# Fitting a minibinder to a Lactobacillus peptidase domain

The surface this binder covers is a largely hydrophobic patch, built from a strand near the target's C terminus and its neighbouring strands, with the N-terminal segment along one rim. The target is the peptidase S24/S26A/S26B/S26C domain-containing protein from Lactobacillus sp. XA3, and the binder is a 91-residue minibinder. All structures and binding outcomes here come from computation, not measurement.

Target sequence: MRKHAGDKEIIVTYINGESMNRIMPNHSLIAIKKCTSVKDLRDGDIVAFKDAEQMCVKEFFNDFQSRTFSFSPNSADKSLTPVIYRWEDTKNIKIIGKVVICVVNF

Starting binder: ELEKGPEGLYWVYVRDKDGRHAEYIAVFDDDALEAFEYAVEVALQIFPADVLIFEIAVDESERDAVEEFREYLREIEEETGREFRLHVEIQ

Here is the predicted structure of the unmutated complex.
Amino acid sequence: MRKHAGDKEIIVTYINGESMNRIMPNHSLIAIKKCTSVKDLRDGDIVAFKDAEQMCVKEFFNDFQSRTFSFSPNSADKSLTPVIYRWEDTKNIKIIGKVVICVVNF
Amino acid sequence: ELEKGPEGLYWVYVRDKDGRHAEYIAVFDDDALEAFEYAVEVALQIFPADVLIFEIAVDESERDAVEEFREYLREIEEETGREFRLHVEIQ
């Protein structure tokens, strides 16, 4: 079925933070496709979510060995660390959506 | 020269016809048509010009997706009153 432009829930905003600065510099314009379930995510998705009421953008991974979801930085700042949730704690993850676009100036 | 992106990434180059505003849009997606549609949605929000030029690079396996994208562009032209021009490079 063909998707119409008005059928997508897309949030356009600026990235605020250094957690993904190897891919998306701070203050880059990004577009987020809204979604609320970890079931919609795949390894490598760049995800916007709230952790302790702070909006974060990090890379999603599902670790079957440890049974965890991790939201990992991709940053030149080595002090930044993943946010990790056990599979059974998914209610604590407030997913905003997937980052689908970064506008790049060369 | 625009190159086809690696797996999971599509590049779309967008400019107005006067050349006053141009952007490279990186789309993180596994599906070419969906990626191009996202790029158009964002371009409509950030480009005010009546005429927009899109440039994409695809491989042979994506020819059908490009034809669907042309149909999508025509639909959006009718809905918005904008004019779109599409340049495609097969790689």
């Amino acid at each position: 079925m063909r998707k119409h432009a008005g059928d997508k829930e897309i949030i356009v905003t600026y990235i605020n933070g250094e957690s993904m600065n190897r891919i998306m510099p701070n203050h880059s314009l990004i577009a987020i496709k809204k979604c609320t379930s970890v079931k919609d995510l795949r390894d490598g998705d760049i995800v916007a979510f709230k952790d302790a009421e702070q909006m974060c953008v990090k890379e999603f991974f599902n670790d079957f060995q440890s049974r965890t979801f991790s939201f990992s930085p991709n940053s030149a700042d080595k002090s930044l660390t993943p946010v990790i949730y056990r599979w059974e704690d998914t209610k604590n993850i407030k997913i905003i959506g997937k980052v689908v676009i970064c506008v790049v100036n060369f | 020269e625009l190159e086809k992106g690696p797996e999971g990434l599509y590049w779309v180059y967008v400019r107005d016809k006067d050349g006053r505003h141009a952007e490279y849009i990186a789309v993180f997606d596994d599906d070419a048509l969906e990626a191009f549609e996202y790029a158009v949605e964002v371009a409509l929000q950030i480009f005010p010009a009546d005429v927009l030029i899109f440039e994409i690079a695809v491989d042979e396996s994506e020819r059908d997706a490009v034809e669907e994208f042309r149909e999508y562009l025509r639909e959006i032209e009718e809905e918005t009153g904008r004019e779109f021009r599409l340049h495609v490079e097969i790689q």

The binder's second strand pairs with the target through backbone hydrogen bonds: binder Y24, A26 and F28 meet target V104, C102 and V100, respectively. The binder's first helix lies alongside, setting Y38 against target I10, K33 and V100, V42 against target I101, and I46 against target L29.

Each candidate is made from, and compared with, the best design so far, called the parent.

## The first helix and the binder's sheet

Problem: What happens when E41N puts a shorter, neutral side chain on the binder's first helix?

Solution: The candidate is expected to be a stronger binder. E41 rests against target A5, whereas N41 hydrogen-bonds to the backbone of target G6 and touches G6 and I10. Binder E37 also gains a hydrogen bond to the backbone of target A5, and binder Y72 meets target H4. An amide can donate hydrogen bonds as well as accept them, which may suit this exposed backbone. E41N is carried forward.

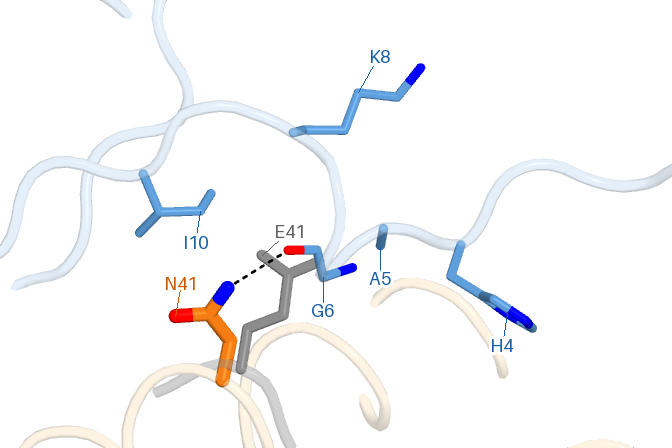
E41N beside target H4, A5, G6, K8 and I10, with the old side chain gray, the new one orange and target residues blue. The close-ups each come from a single predicted structure, whose polar contacts are dashed; some don't hold up in repeat predictions, and the text doesn't count them.

Problem: How do R15M and E55M, on the binder's first and third strands, affect the prediction?

Solution: Together they are expected to make a stronger binder. Neither position holds a steady target contact before or after. Elsewhere, binder F28 gains target I23 and binder V42 gains target V12, while binder Y38 leaves target I101. The effect seems indirect, and neither replacement can be credited alone. Both join the parent.

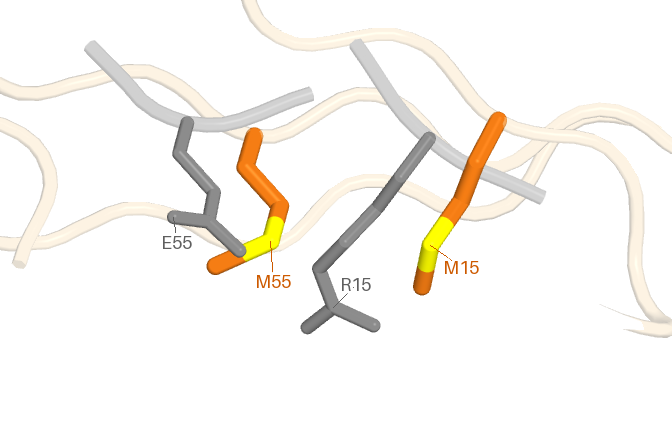
R15M and E55M, with no target residue near enough to draw.

Problem: What if N41E now restores the original glutamate?

Solution: A much weaker binder is expected. The parent's N41 bonds to the backbone of target G6 and touches I10, but this candidate cannot be placed on the target with confidence. That supports a preference for the short amide, and N41 stays.

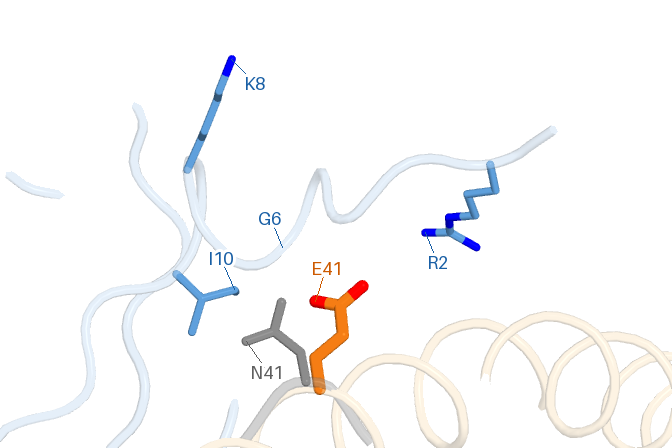
N41E with target R2, G6, K8 and I10.

Problem: What follows from pairing A26R, on the second strand, with N41D?

Solution: This candidate is expected to be a far weaker binder. R26 keeps the backbone pairing with target C102, adds a hydrogen bond to the backbone of I23 and touches V104. D41 loses the bond to target G6 and only grazes A5 and I10, while the salt bridge from binder D30 to target R42 disappears. Aspartate matches asparagine in size but lacks its donor group, a plausible cause, though the arginine may contribute.

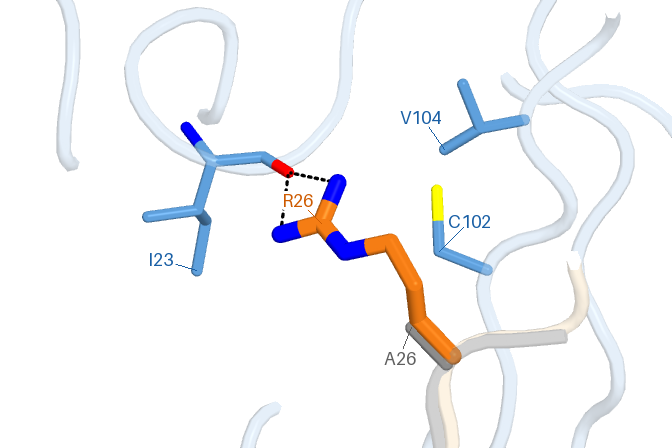
A26R with target I23, C102 and V104.

## Along the helical face

Problem: How does the design fare with Y38D in the first helix and E75L in the second?

Solution: It is expected to be a weaker binder. Y38 spreads across target A5, I10, K33 and V100, while D38 offers only a salt bridge to K33. Binder position 75 swaps a glancing touch on target H4 for one on R2. Binder E34 also pairs with target K33, but the new charge pairs apparently fail to repay the lost packing.

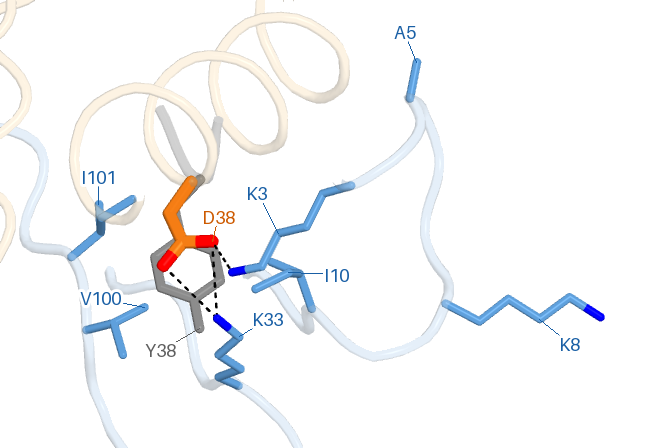
Y38D among target A5, I10, K33, V100 and I101.

Problem: And what of a neutral side chain there, Y38Q, together with E68D?

Solution: The expectation is a much weaker binder. No reliable bound arrangement emerges, so there are no new contacts to compare. Since binder E68 has no steady target contact in the parent, losing the broad packing of Y38 is the likelier cause, although the pair does not isolate it.

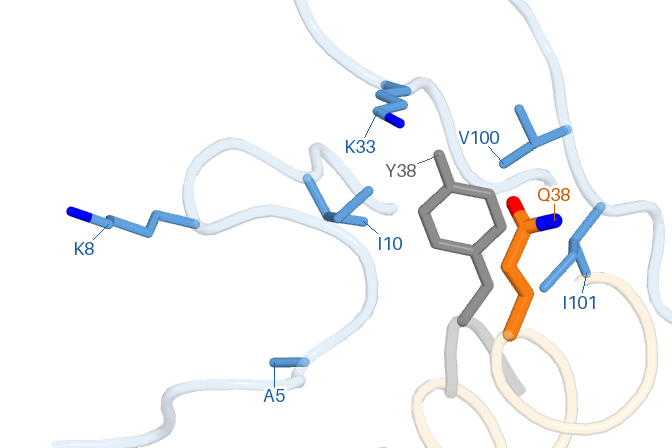
Y38Q with target A5, K8, I10, K33, V100 and I101.

Problem: What does L33M do, earlier in the first helix?

Solution: It yields what is expected to be a weaker binder. L33 just brushes target R2, and M33 has no lasting partner on the target. Binder V42 loses target V12 as binder Y38 gains target I101. The helix may settle differently, but the contacts at position 33 explain little.

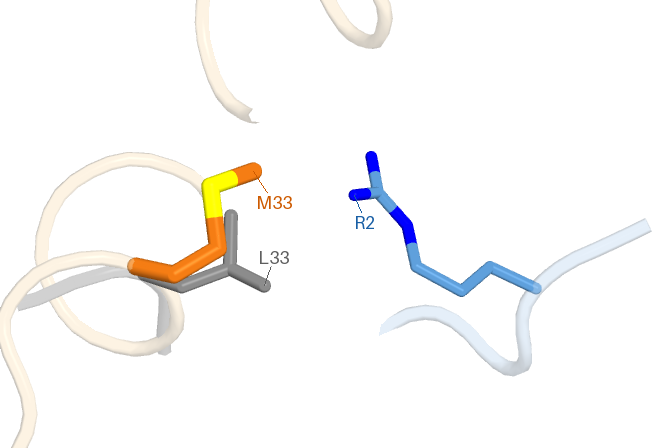
L33M near target R2.

## The paired strand and its neighbouring helix

Problem: Where does the combination of E23D and Y38F lead?

Solution: A far weaker binder is expected, and it sits differently on the target. Where E23 lies against target V103, D23 pairs its backbone with V104 and hydrogen-bonds to N105. F38 touches target I101 in place of the tyrosine's A5, I10, K33 and V100, and binder W11 loses target V104. Either the shorter acid or the missing hydroxyl could prompt the move.

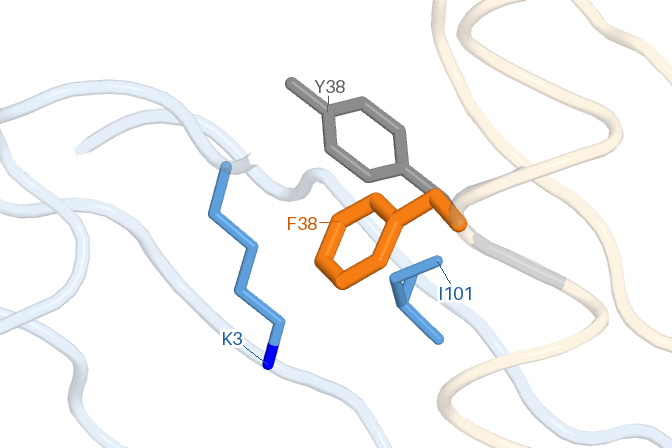
Y38F with target K3 and I101, the old binder laid onto the new pose.

Problem: I25L moves a side-chain branch one carbon farther from the backbone. What is the result?

Solution: This candidate is expected to be a much stronger binder. I25 contacts target I101, while L25 reaches both I101 and V103. On the helix, binder E37 and N41 gain hydrogen bonds to the backbones of target G6 and K8, respectively. Leucine's shape probably fits this hydrophobic stretch better and helps the helix seat itself. I25L enters the parent.

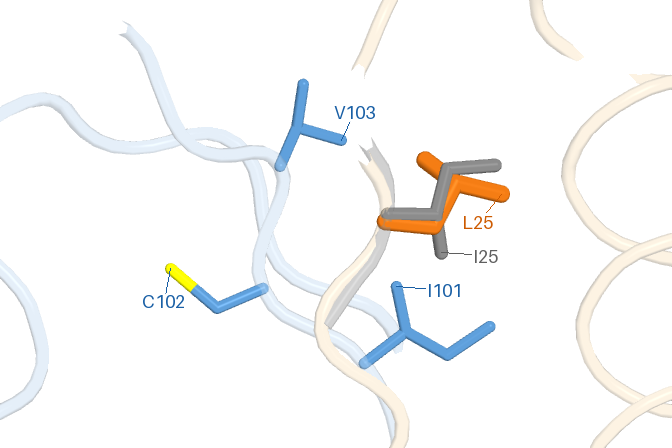
I25L against target I101, C102 and V103.

Problem: What comes of adding one carbon to the first helix with V42I?

Solution: The result is expected to be a much weaker binder. V42 touches target V12 and I101, whereas I42 touches A31 and I101. Binder N41 loses target I10, and the bonds from binder E37 to target G6 and from N41 to target K8 disappear. The extra bulk may nudge the helix out of position.

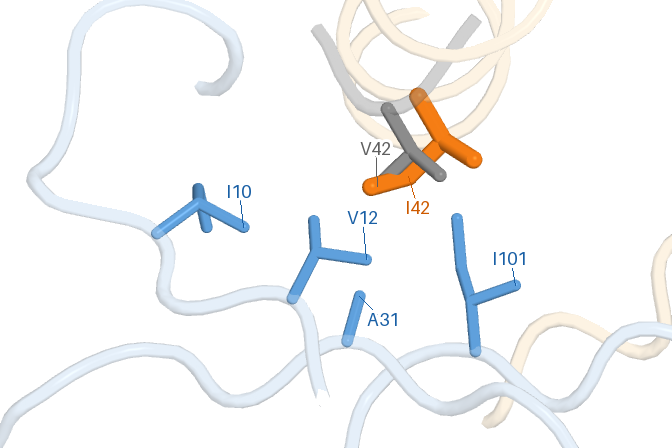
V42I among target I10, V12, A31 and I101.

Problem: How does the second strand respond to E23N with Y24F?

Solution: The pair is expected to give a far weaker binder. Backbone bonds to target V104, C102 and V100 now come from binder N23, L25 and V27, so the pairing has slipped by one residue. F24 meets target I101 and V103, displacing binder L25, where Y24 meets target F106. Strand side chains alternate between faces, so the slip likely puts them in less suitable surroundings. Either replacement could be responsible.

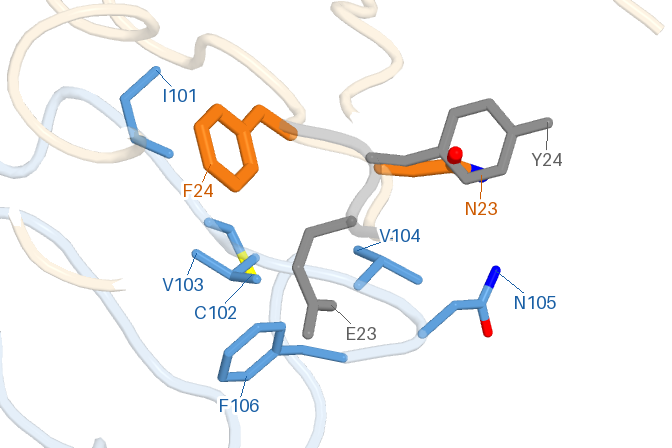
Y24F and E23N along target I101 through F106.

## The second helix

Problem: What happens when Y72L exchanges an aromatic side chain for an aliphatic one?

Solution: A weaker binder is expected. Both residues touch target H4, but binder E37 loses H4, binder E34 loses target A5, and binder N41 loses its bond to target K8. The larger tyrosine may help hold the target's N-terminal segment against the first helix.

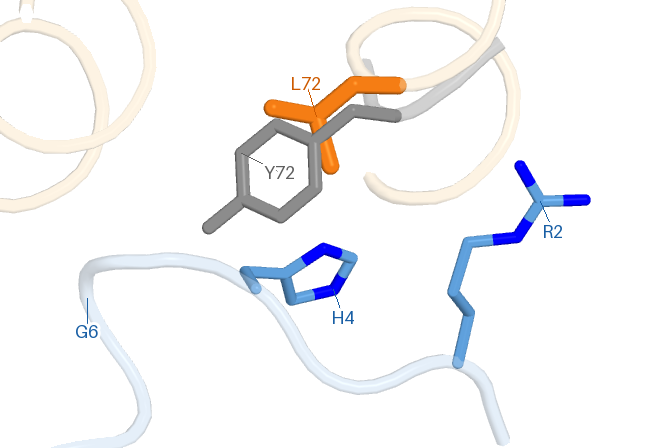
Y72L near target R2, H4 and G6.

Problem: What is the effect of removing a nearby charge with E68V?

Solution: This one is expected to be a weaker binder. E68 only skims target R2, and V68 makes no consistent target contact. Lost charge attraction or valine's poor helix-forming tendency could matter, but the contacts do not settle it.

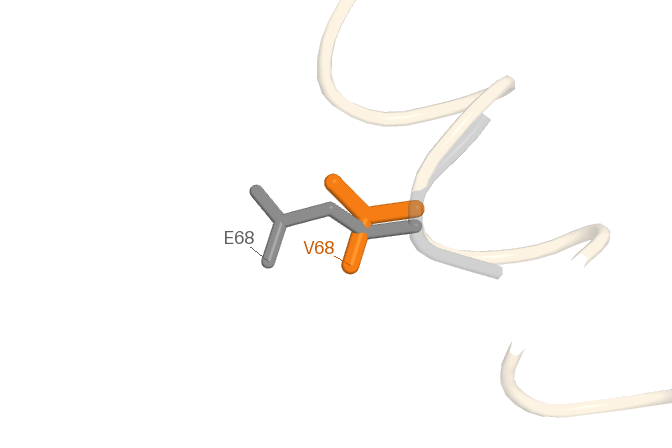
E68V, with no target residue close enough to show.

## The hydrophobic patch and the strand edge

Problem: How does the binder take I46A in its first helix?

Solution: It is expected to become a much weaker binder. Binder I46 rests on target L29, which alanine scarcely reaches. Binder V42 also loses target V12, and binder E37 loses its bond to target G6. Binder E75 trades a hydrogen bond to target H4 for a salt bridge with R2. The larger hydrophobic side chain seems to anchor this end of the helix.

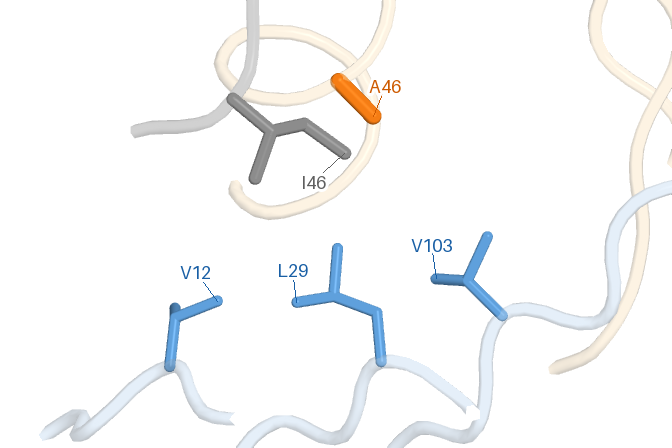
Binder I46A with target V12, L29 and V103.

Problem: What does the longer, polar side chain of A26Q bring?

Solution: The candidate is expected to be about as strong a binder as the parent. Q26 preserves alanine's backbone bond to target C102 and adds packing against that residue. There appears to be room here with little to gain from glutamine, and the parent keeps A26.

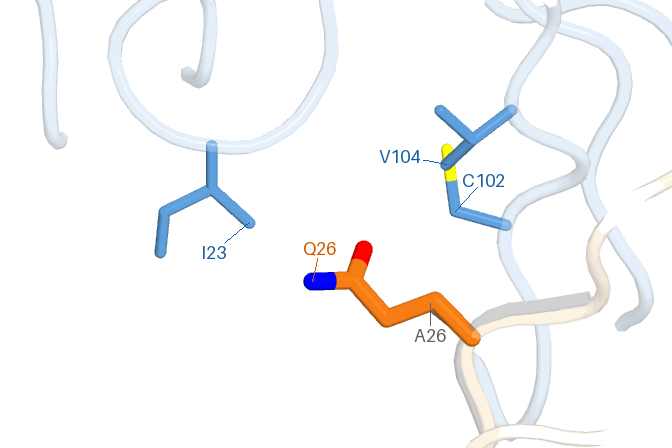
A26Q beside target I23, C102 and V104.

Problem: What if the second strand carries Y24L?

Solution: Here a far weaker binder is expected. Y24 pairs with the backbone of target V104 and lies against F106, while the leucine candidate finds no dependable placement. Leucine has the same backbone groups, so the tyrosine side chain presumably helps secure the pairing.

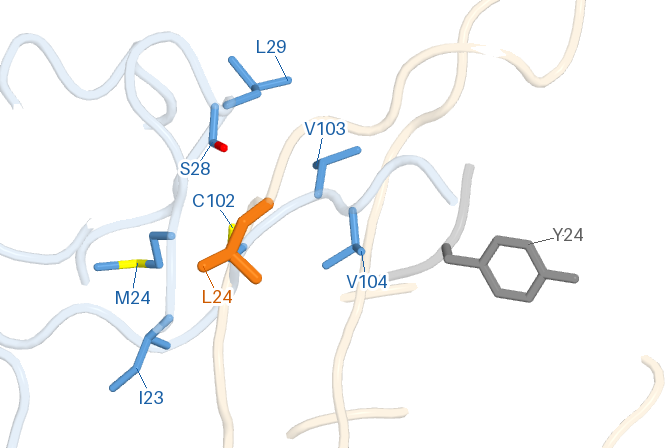
Y24L laid onto the earlier design's pose, near target I23, M24, L29, C102, V103 and V104.

Problem: What does an aromatic ring do when introduced by V27F?

Solution: It is expected to make a much weaker binder. V27 contacts target I101, but the binder shifts so that F27 bonds to the backbone of target V100 and lies among target I23, M24, I46, V99 and V100, largely the site of binder F28. Binder E23 takes over the bond to target V104 from Y24, which also loses target F106. The new ring seems to compete for its neighbour's pocket, pulling the strand out of register.

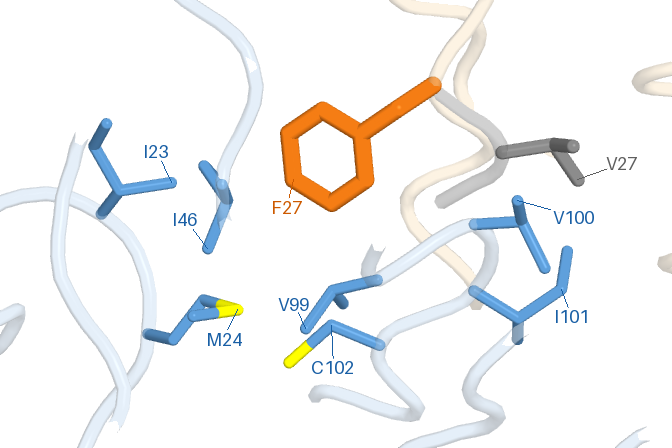
V27F among target I23, M24, I46, V99 and V100.

## The whole interface

The best design carries R15M, I25L, E41N and E55M, and is expected to be a much stronger binder than the starting design. Its interface is predicted with confidence.

Final binder: ELEKGPEGLYWVYVMDKDGRHAEYLAVFDDDALEAFEYAVNVALQIFPADVLIFMIAVDESERDAVEEFREYLREIEEETGREFRLHVEIQ

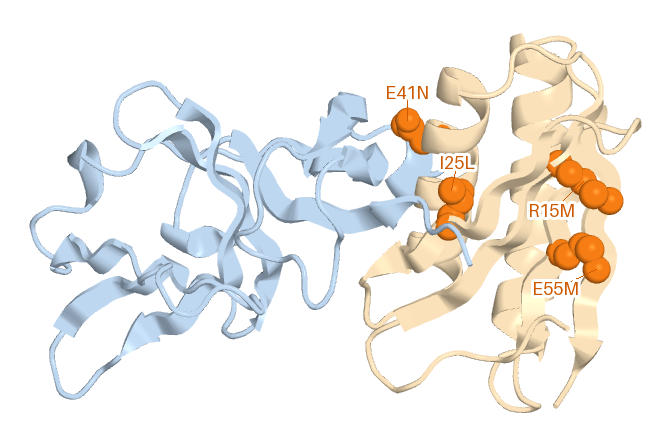
The final complex, with the target pale blue, the binder pale orange and side chains that differ from the start as orange spheres.

The predictions favor a binder strand held in one register, with Y24, A26 and F28 paired to target V104, C102 and V100. They favor tyrosine at binder position 24 against target F106, leucine at 25 across target I101 and V103, and a compact valine at 27. Binder F28, never varied, fills the pocket by target I23 and I46, and position 26 accepts alanine or glutamine.

On the binder's first helix, they favor a short, neutral amide at 41, which joins E37 in bonding to the target's N-terminal backbone. Valine suits 42, and a substantial hydrophobic side chain at 46 reaches target L29. Tyrosine is preferred at 72 on the second helix, and apparently at 38, though that position changes only in paired replacements. Away from the main contacts, the predictions favor L33, E68 and the M15 and M55 pair, for unclear reasons.

They disfavor an acid at binder position 41, extra bulk at 42, trimming 46 to alanine, and strand replacements that let the pairing slip, even when those changes create new contacts.